The starting design was an antibody Fv, made of heavy-chain (HC) and light-chain (LC) variable domains, modeled against ribosome-binding factor A from Gemella. It sat across the target's N-terminal helix, the neighboring strands and a loop between them.

Target sequence: MSELRVNRLAEQIKKEITYVLATKVKNHDLGFVTVTEVALTGDYSQAKVFYTVLGGEREKEKTKEAFKKIKGFVKSEVAKKIKIRKFPELIFQYDTTAEYALHIESLIASVSKKENNEE

Starting design: VH: EVQLVESGGGLVQPGGSLRLSCAASGFTLSNYHMNWVRQAPGKGLEWVGEIEAEFFGSTTHYAESVKGRFTISRDDSKNSLYLQMNSLKTEDTAVYYCARLFISKQEILNGRVQRDPWGQGTTVTVSS VL: DIVMTQTPLSLSVTPGQPASISCKSSQSLVDEYGYTYFNWVLQKPGQSPQRLIYEVSNRVSGVPDRFSGSGSGTDFTLKISRVEAEDVGVYYCMQIMDLLTFGQGTKLEIK

Co-folded model of the target and the binder:
């Protein structure tokens, strides 16, 4: 019950943040963002919002700076839709999981080729 | 360090009442979902009930076997969890544990999920 | 309530040999977002219970890699690749999707 309830809240926050970023934010430095995960801290004081952005390092940096400017607005808009006692602070963080997964696959392929060549 | 210590167990007659305590240290109890779990002699684990974190309104839920007879409460000033047991039956004889069994999504994504805190247990014997 | 059914209820294993424990839930433990609310718990003799595996297959910090969990939906398995003397105890499956329920337990002993 309680774990399910917390996870549903996190997914609801993810959905609402996605909507606000797509429809209500007018900061041109905010790139094409995908929210990949929302993780609540154990005491519910913070919600970590993981995202990716289309493009290279320049787009990542622009988007990072844009989030610093807009996070208060995003929190306010999402809090209007989600009725909880005290809405958590939003912490936006680039999601390195996809990059890490591709890196690990590259390392596995490299080791497999090396092993075959040494045979 | 995170610790949970149960107390208040003892011998009681059928139909009697007993209140168990669980003192928490190293964390704020009201921030977490908390559980009571019991184990009858030579038997398996049985969930007794929960109290949700204050964030979710401190709502309680109970196993059907104890519903209406047991009440979970919390005293924030003492950082303590309680189990009030009324109308006790011989089948309530068990070791009673308090436990914090919630794993946050943050812990999962950080890649290191630590051991759940459990108390050492307190024994309740319901016998004539 | 979600019923958790373990098999076998008792297991006697020669040290170094593998062990496997199955658990079936009376309903799916997967939510609409793909989260599976299934865990394995070990209670060693004279100790409080401790979670070994969370969300089907993930080891809690400090749990040896000889423990592995697998499964989906309603059918789950815990495997120990090489049983050691310290692995003795009672293993419980545990669901936390709707309330919290344990399986009956599987007692693991060394032959």
């Amino acid at each position: 019950m309680s774990e399910l309830r917390v996870n549903r809240l996190a997914e609801q926050i993810k959905k609402e943040i996605t909507y606000v970023l797509a429809t209500k934010v007018k900061n041109h430095d905010l790139g094409f963002v995908t929210v990949t995960e929302v993780a609540l801290t154990g005491d519910y004081s913070q919600a970590k919002v993981f995202y990716t952005v289309l493009g290279g390092e320049r787009e990542k940096e622009k988007t990072k700076e844009a989030f610093k400017k807009i996070k208060g607005f995003v929190k306010s808009e999402v809090a209007k839709k989600i009725k909880i006692r005290k809405f958590p602070e939003l912490i936006f963080q680039y999601d390195t999981t996809a990059e890490y997964a591709l890196h690990i696959e590259s390392l596995i392929a490299s080791v497999s080729k090396k092993e075959n060549n040494e045979e | 360090e995170v610790q949970l210590v149960e107390s208040g167990g003892g011998l009681v007659q059928p139909g009697g009442s007993l209140r168990l305590s669980c003192a928490a240290s190293g964390f704020t109890l009201s921030n977490y979902h908390m559980n009571w779990v019991r184990q009858a002699p030579g038997k398996g684990l049985e969930w007794v009930g929960e109290i949700e974190a204050e964030f979710f309104g401190s709502t309680t839920h109970y196993a059907e076997s104890v519903k209406g007879r047991f009440t979970i409460s919390r005293d924030d000033s003492k950082n303590s969890l309680y189990l009030q047991m009324n109308s006790l039956k011989t089948e309530d004889t068990a070791v009673y544990y308090c436990a914090r069994l919630f794993i946050s999504k943050q812990e999962i994504l950080n890649g290191r999920v630590q051991r759940d805190p459990w108390g050492q247990g307190t024994t309740v014997t319901v016998s004539s | 309530d979600i019923v958790m059914t373990q098999t076998p209820l008792s297991l006697s294993v020669t040290p170094g040999q593998p062990a496997s424990i199955s658990c079936k839930s009376s309903q799916s433990l997967v939510d609409e977002y793909g989260y599976t609310y299934f865990n394995w718990v070990l209670q060693k003799p004279g100790q409080s219970p401790q979670r070994l595996i969370y969300e089907v297959s993930n080891r809690v910090s400090g749990v040896p890699d000889r423990f592995s969990g697998s499964g989906s939906g309603t059918d789950f398995t815990l495997k120990i690749s090489r049983v050691e003397a310290e692995d003795v105890g009672v293993y419980y499956c545990m669901q936390i999707m709707d309330l919290l329920t344990f399986g009956q337990g599987t007692k693991l002993e060394i032959k």

All structures and effects on binding described here were computed, and none was tested by experiment. Numbering is sequential along each chain, and binder residues carry the label HC or LC.

The light chain lay along the helix, meeting target Leu4, Asn7, Arg8 and Glu11. HC Phe55 and HC Phe56 covered a largely nonpolar patch around target Leu9 and Tyr44, while CDR-H3 stretched from target Glu3 to the strands bearing Glu37 and Lys48. Each mutant was compared with the template, meaning the best design up to that point.

When HC Glu54 to Ile was introduced, predicted binding held steady. This CDR-H2 position only grazed target Arg85 with either side chain. Removing an acid near an arginine can be costly, but these two probably interacted too little for it to matter. The starting design remained the template.

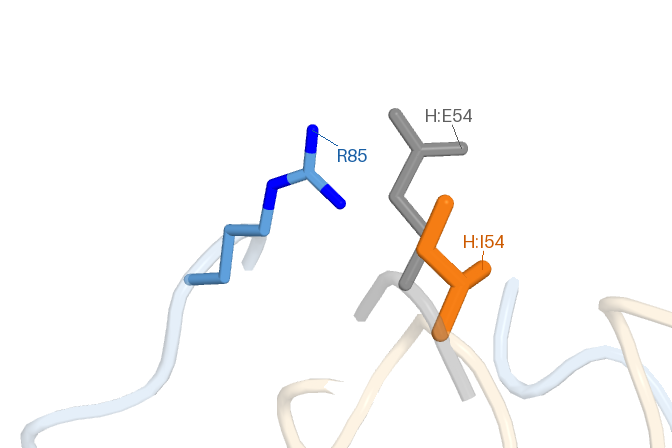
HC Glu54 to Ile beside target Arg85, with the old side chain in gray, the new one in orange and the target in blue. The close-ups each come from a single predicted structure, whose polar contacts are dashed; the text follows the consensus of the predictions, so the two can differ.

The computed outcome of HC Ser104 to Thr was essentially no change in engagement of the target. The CDR-H3 serine brushed target Leu40 and Gly42, and threonine brushed only Gly42. Its extra methyl group apparently found nothing useful to fill, and the swap was not kept.

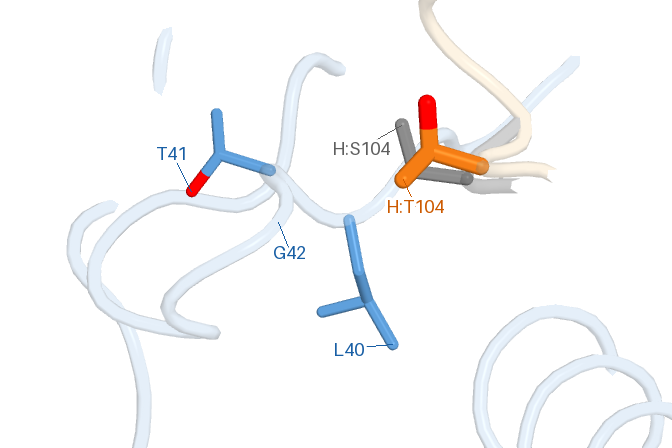
HC Ser104 to Thr, with target Leu40, Thr41 and Gly42.

Following HC Gln106 to Glu, predicted affinity increased over the template. Glutamine in this part of CDR-H3 had rested against target Thr41 and Lys48, whereas glutamate formed a salt bridge with Lys48. The two side chains are nearly the same shape, so the gain most likely came from placing a negative charge beside the lysine. This mutant became the template.

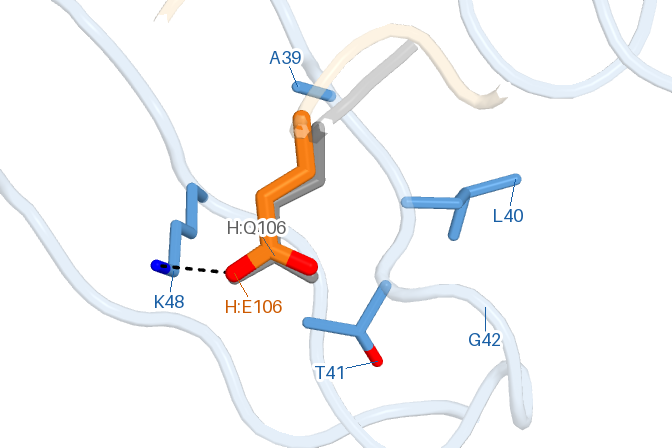
HC Gln106 to Glu, with target Ala39 through Gly42 and Lys48.

Next, HC Ile103 to Asn was examined, and modeled binding was largely unaffected. The CDR-H3 isoleucine had made a backbone hydrogen bond to target Glu3, which asparagine hardly reached. Elsewhere, HC Glu106 settled against target Thr41 and Lys48, while HC Lys105 lost its packing against target Glu37. These shifts may have offset one another, and isoleucine stayed.

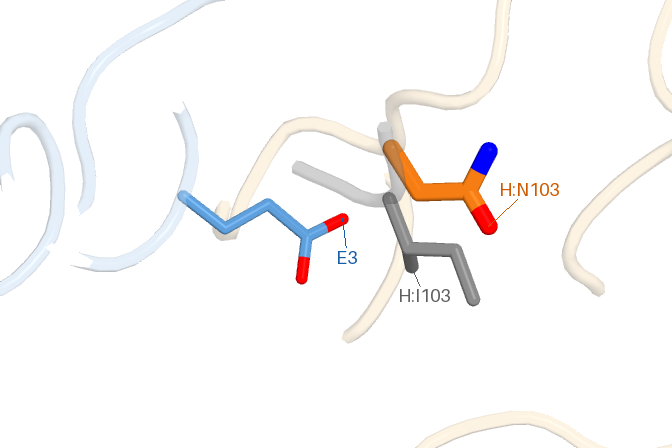
HC Ile103 to Asn, with target Glu3.

According to the model, binding after LC Glu32 to Trp moved sharply downward. The CDR-L1 glutamate had formed a salt bridge with target Arg8 on the helix. The mutant could not be placed reliably on the target, so its contacts were unknown. Loss of the charge pair, the bulk of the indole ring, or both could have been responsible. The swap was rejected.

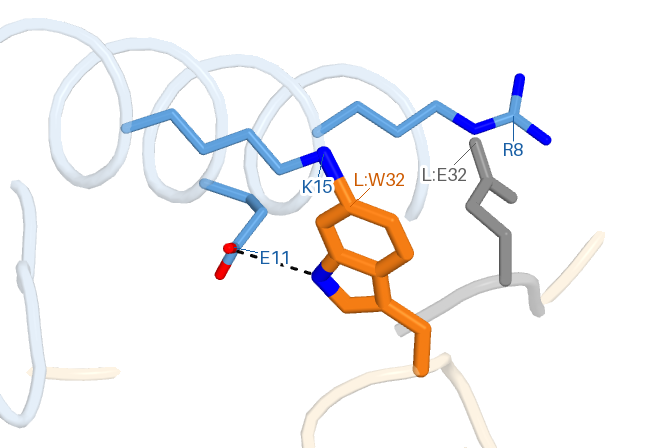
LC Glu32 to Trp, with target Arg8, Glu11 and Lys15.

For the HC Phe102 to His mutant, the predicted result was a gain in binding over the template. Phenylalanine in CDR-H3 had leaned on target Glu3 and Val6. Histidine lay against target Glu3 and Tyr44 and hydrogen-bonded to both, suggesting that a ring with polar nitrogens suited these neighbors better than a hydrocarbon ring.

The surroundings shifted too. Relative to the template, HC Tyr32 gained packing against target Gly42 and Asp43, and HC His33 recovered a hydrogen bond to target Tyr44 seen in the starting design. Contacts were lost between HC His33 and target Ser2, HC Ile103 and target Glu3, and LC Tyr33 and target Arg8. HC His102 joined HC Glu106 in the template.

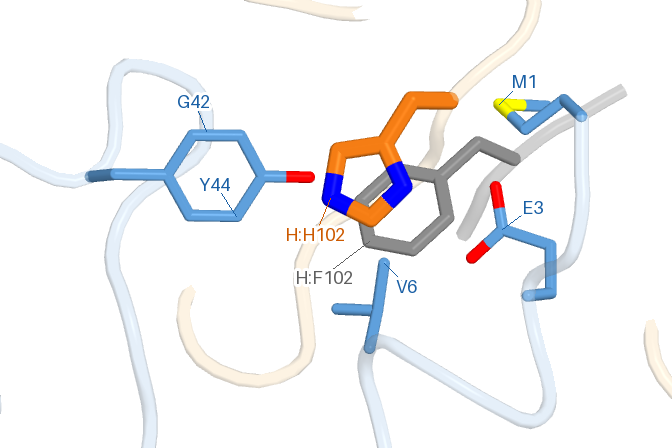
HC Phe102 to His, with target Met1, Glu3, Val6, Gly42 and Tyr44.

Introducing HC Phe56 to Glu gave far looser predicted binding. The CDR-H2 ring had nestled among target Arg5, Val6, Leu9 and Tyr44, but glutamate touched only Met1. HC His33 and HC Ala53 also lost their hold on target Tyr44, although LC Tyr33 returned to target Arg8. A carboxylate is costly to strip of water and probably could not replace a ring on this patch, even with an arginine nearby. Phenylalanine was retained.

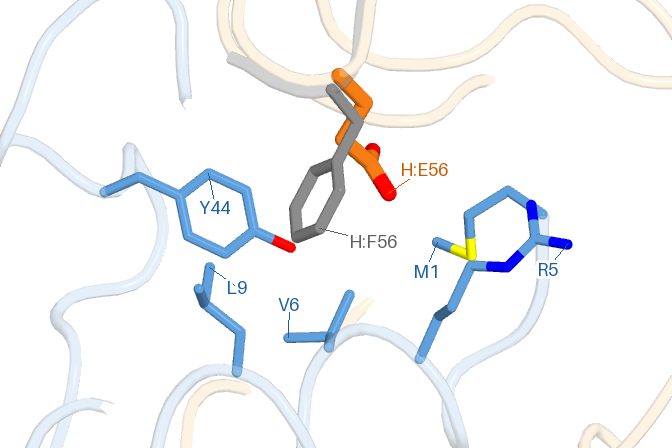
HC Phe56 to Glu, with target Met1, Arg5, Val6, Leu9 and Tyr44.

The outcome of HC Glu106 to Asn was a loss in modeled engagement. In the template, glutamate had its salt bridge to target Lys48 and a backbone-to-backbone hydrogen bond with target Leu40. Asparagine still rested on Thr41 and Lys48, but it gave up the backbone bond and offered the lysine only a hydrogen bond. Like the earlier comparison with glutamine, this pointed to the value of the charge. Glutamate stayed.

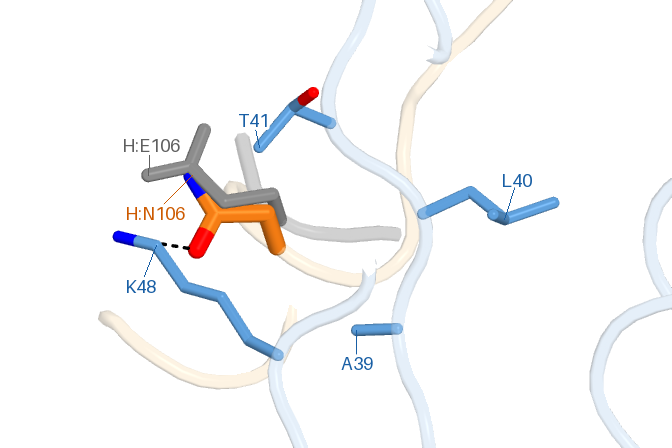
HC Glu106 to Asn, with target Ala39, Leu40, Thr41 and Lys48.

With the template as reference, computed affinity increased after HC Lys105 to Arg. Both CDR-H3 side chains lay against target Ala39, yet arginine lacked the salt bridge that lysine had made with target Glu37. HC Leu109 now packed against Glu37, while LC Tyr37 lost its packing against target Asn7. These contacts did not clearly explain the gain. The swap was carried forward alongside HC His102 and HC Glu106.

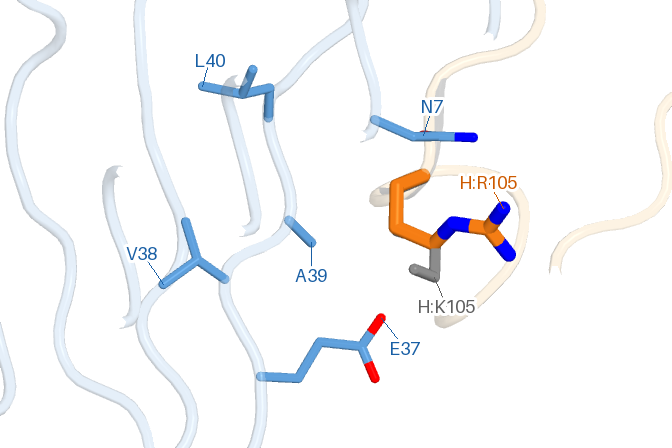
HC Lys105 to Arg, with target Asn7 and Glu37 through Leu40.

HC His33 to Ile was then examined, and it greatly diminished predicted binding. The CDR-H1 histidine had contacted target Met1 and Tyr44, with a hydrogen bond to the tyrosine. Isoleucine kept only the Met1 contact, and the return of the backbone hydrogen bond from HC Ile103 to target Glu3 did not compensate. A branched hydrocarbon offers neither a flat face nor a polar atom, which likely accounted for the loss of Tyr44. The template kept histidine.

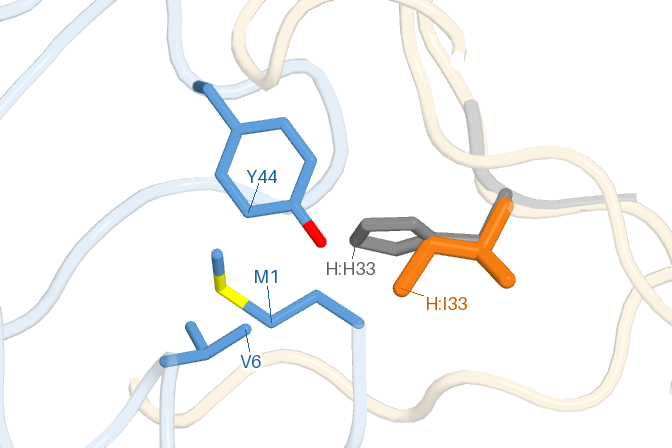
HC His33 to Ile, with target Met1, Val6 and Tyr44.

In the model, binding after HC Tyr32 to Leu moved downward. The CDR-H1 tyrosine had lain against target Gly42 and Asp43, whereas leucine only skimmed them. HC Asn31 gained a hydrogen bond to the backbone of target Asp43, but this apparently mattered less than having a broad ring against the loop. The swap was dropped.

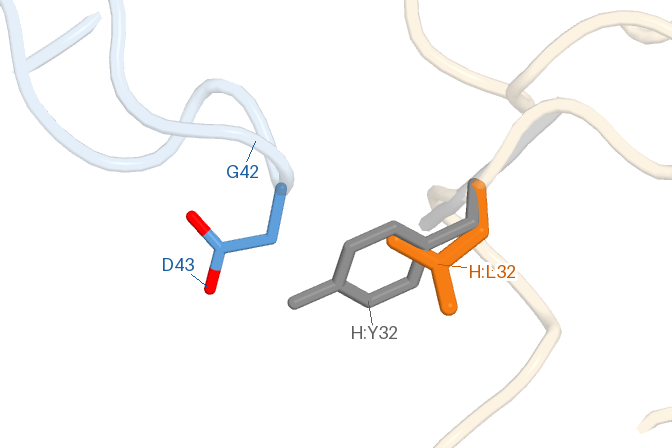
HC Tyr32 to Leu, with target Gly42 and Asp43.

For the LC Tyr33 to His mutant, predicted binding was about level with the template. Tyrosine in CDR-L1 had touched target Arg8 and Glu11, and the smaller ring kept only Glu11. Elsewhere, HC Glu54 came to rest on target Arg85. The tyrosine's contact with Arg8 had come and gone in other mutants and may have contributed little. The template was unchanged.

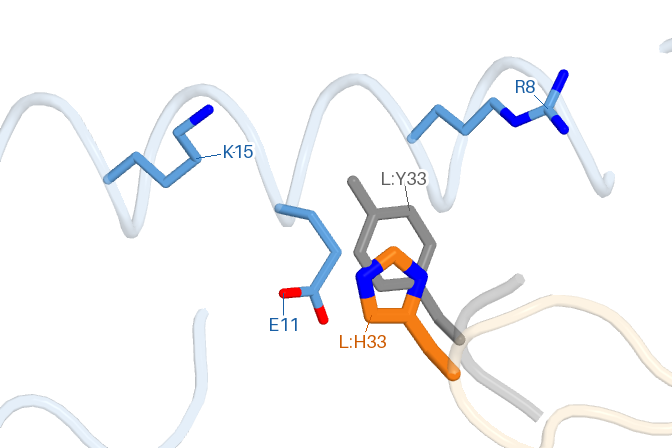
LC Tyr33 to His, with target Arg8, Glu11 and Lys15.

With HC Leu109 to Gln introduced, computed binding remained steady. Both side chains reached from CDR-H3 to target Glu37 and Phe50, and glutamine added a hydrogen bond to Glu37. A new hydrogen bond often just replaces one made with water, which may be why it brought no clear benefit. Leucine was kept.

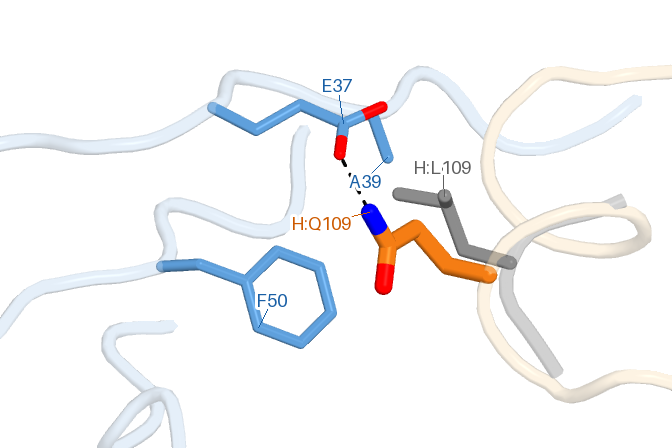
HC Leu109 to Gln, with target Glu37, Ala39 and Phe50.

The predicted outcome of HC Glu106 to Asp was no real change in engagement. The shorter acid lost contact with target Ala39 but preserved the salt bridge with Lys48, the backbone bond with Leu40 and the packing against Thr41 and Lys48. Since aspartate matched glutamate while both amides fell short of it, charge seemed to count for more than length here. Glutamate remained in the template.

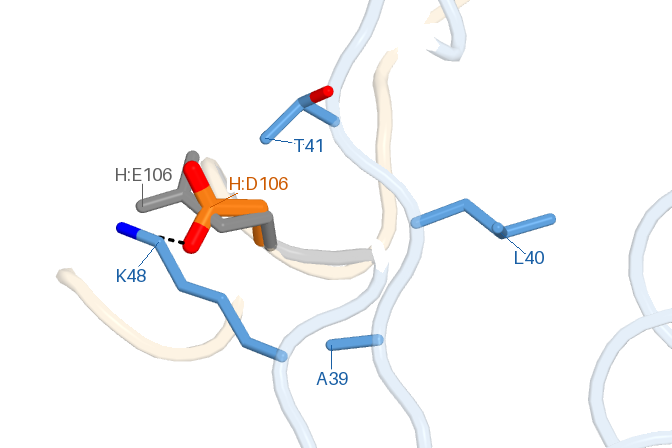
HC Glu106 to Asp, with target Ala39, Leu40, Thr41 and Lys48.

The best design overall combined HC Phe102 to His, HC Lys105 to Arg and HC Gln106 to Glu, all in CDR-H3. It was predicted to bind far better than the starting design, and its interface was modeled with confidence.

Final design: VH: EVQLVESGGGLVQPGGSLRLSCAASGFTLSNYHMNWVRQAPGKGLEWVGEIEAEFFGSTTHYAESVKGRFTISRDDSKNSLYLQMNSLKTEDTAVYYCARLHISREEILNGRVQRDPWGQGTTVTVSS VL: DIVMTQTPLSLSVTPGQPASISCKSSQSLVDEYGYTYFNWVLQKPGQSPQRLIYEVSNRVSGVPDRFSGSGSGTDFTLKISRVEAEDVGVYYCMQIMDLLTFGQGTKLEIK

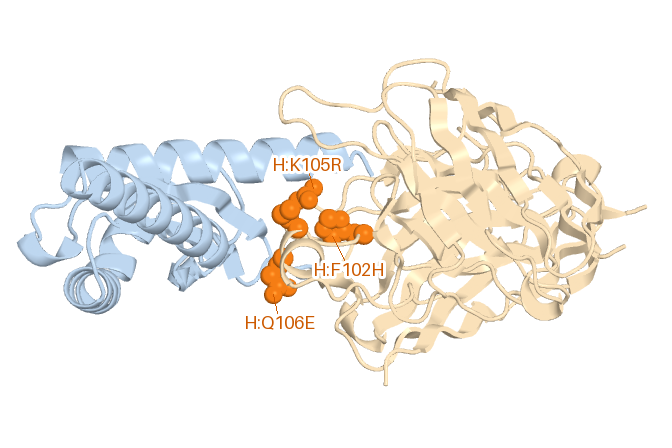
The whole final complex, with the target in pale blue, the binder in pale orange and the side chains that differ from the start as orange spheres.

Against this target, the predictions favored a binder that surrounded target Tyr44 and its neighbors with rings. That meant phenylalanine at HC 56 for the nonpolar patch, hydrogen-bonding histidines at HC 33 and HC 102, and tyrosine at HC 32 against target Gly42 and Asp43. They also favored an acid of either length at HC 106 facing target Lys48, glutamate at LC 32 facing target Arg8, and, for unclear reasons, arginine over lysine at HC 105.

HC 54, HC 103, HC 104, HC 109 and LC 33 each tolerated the one alternative tried. The changes to avoid, as modeled, were a neutral amide at HC 106, leucine at HC 32 and, above all, an acid at HC 56, isoleucine at HC 33 or a bulky tryptophan at LC 32.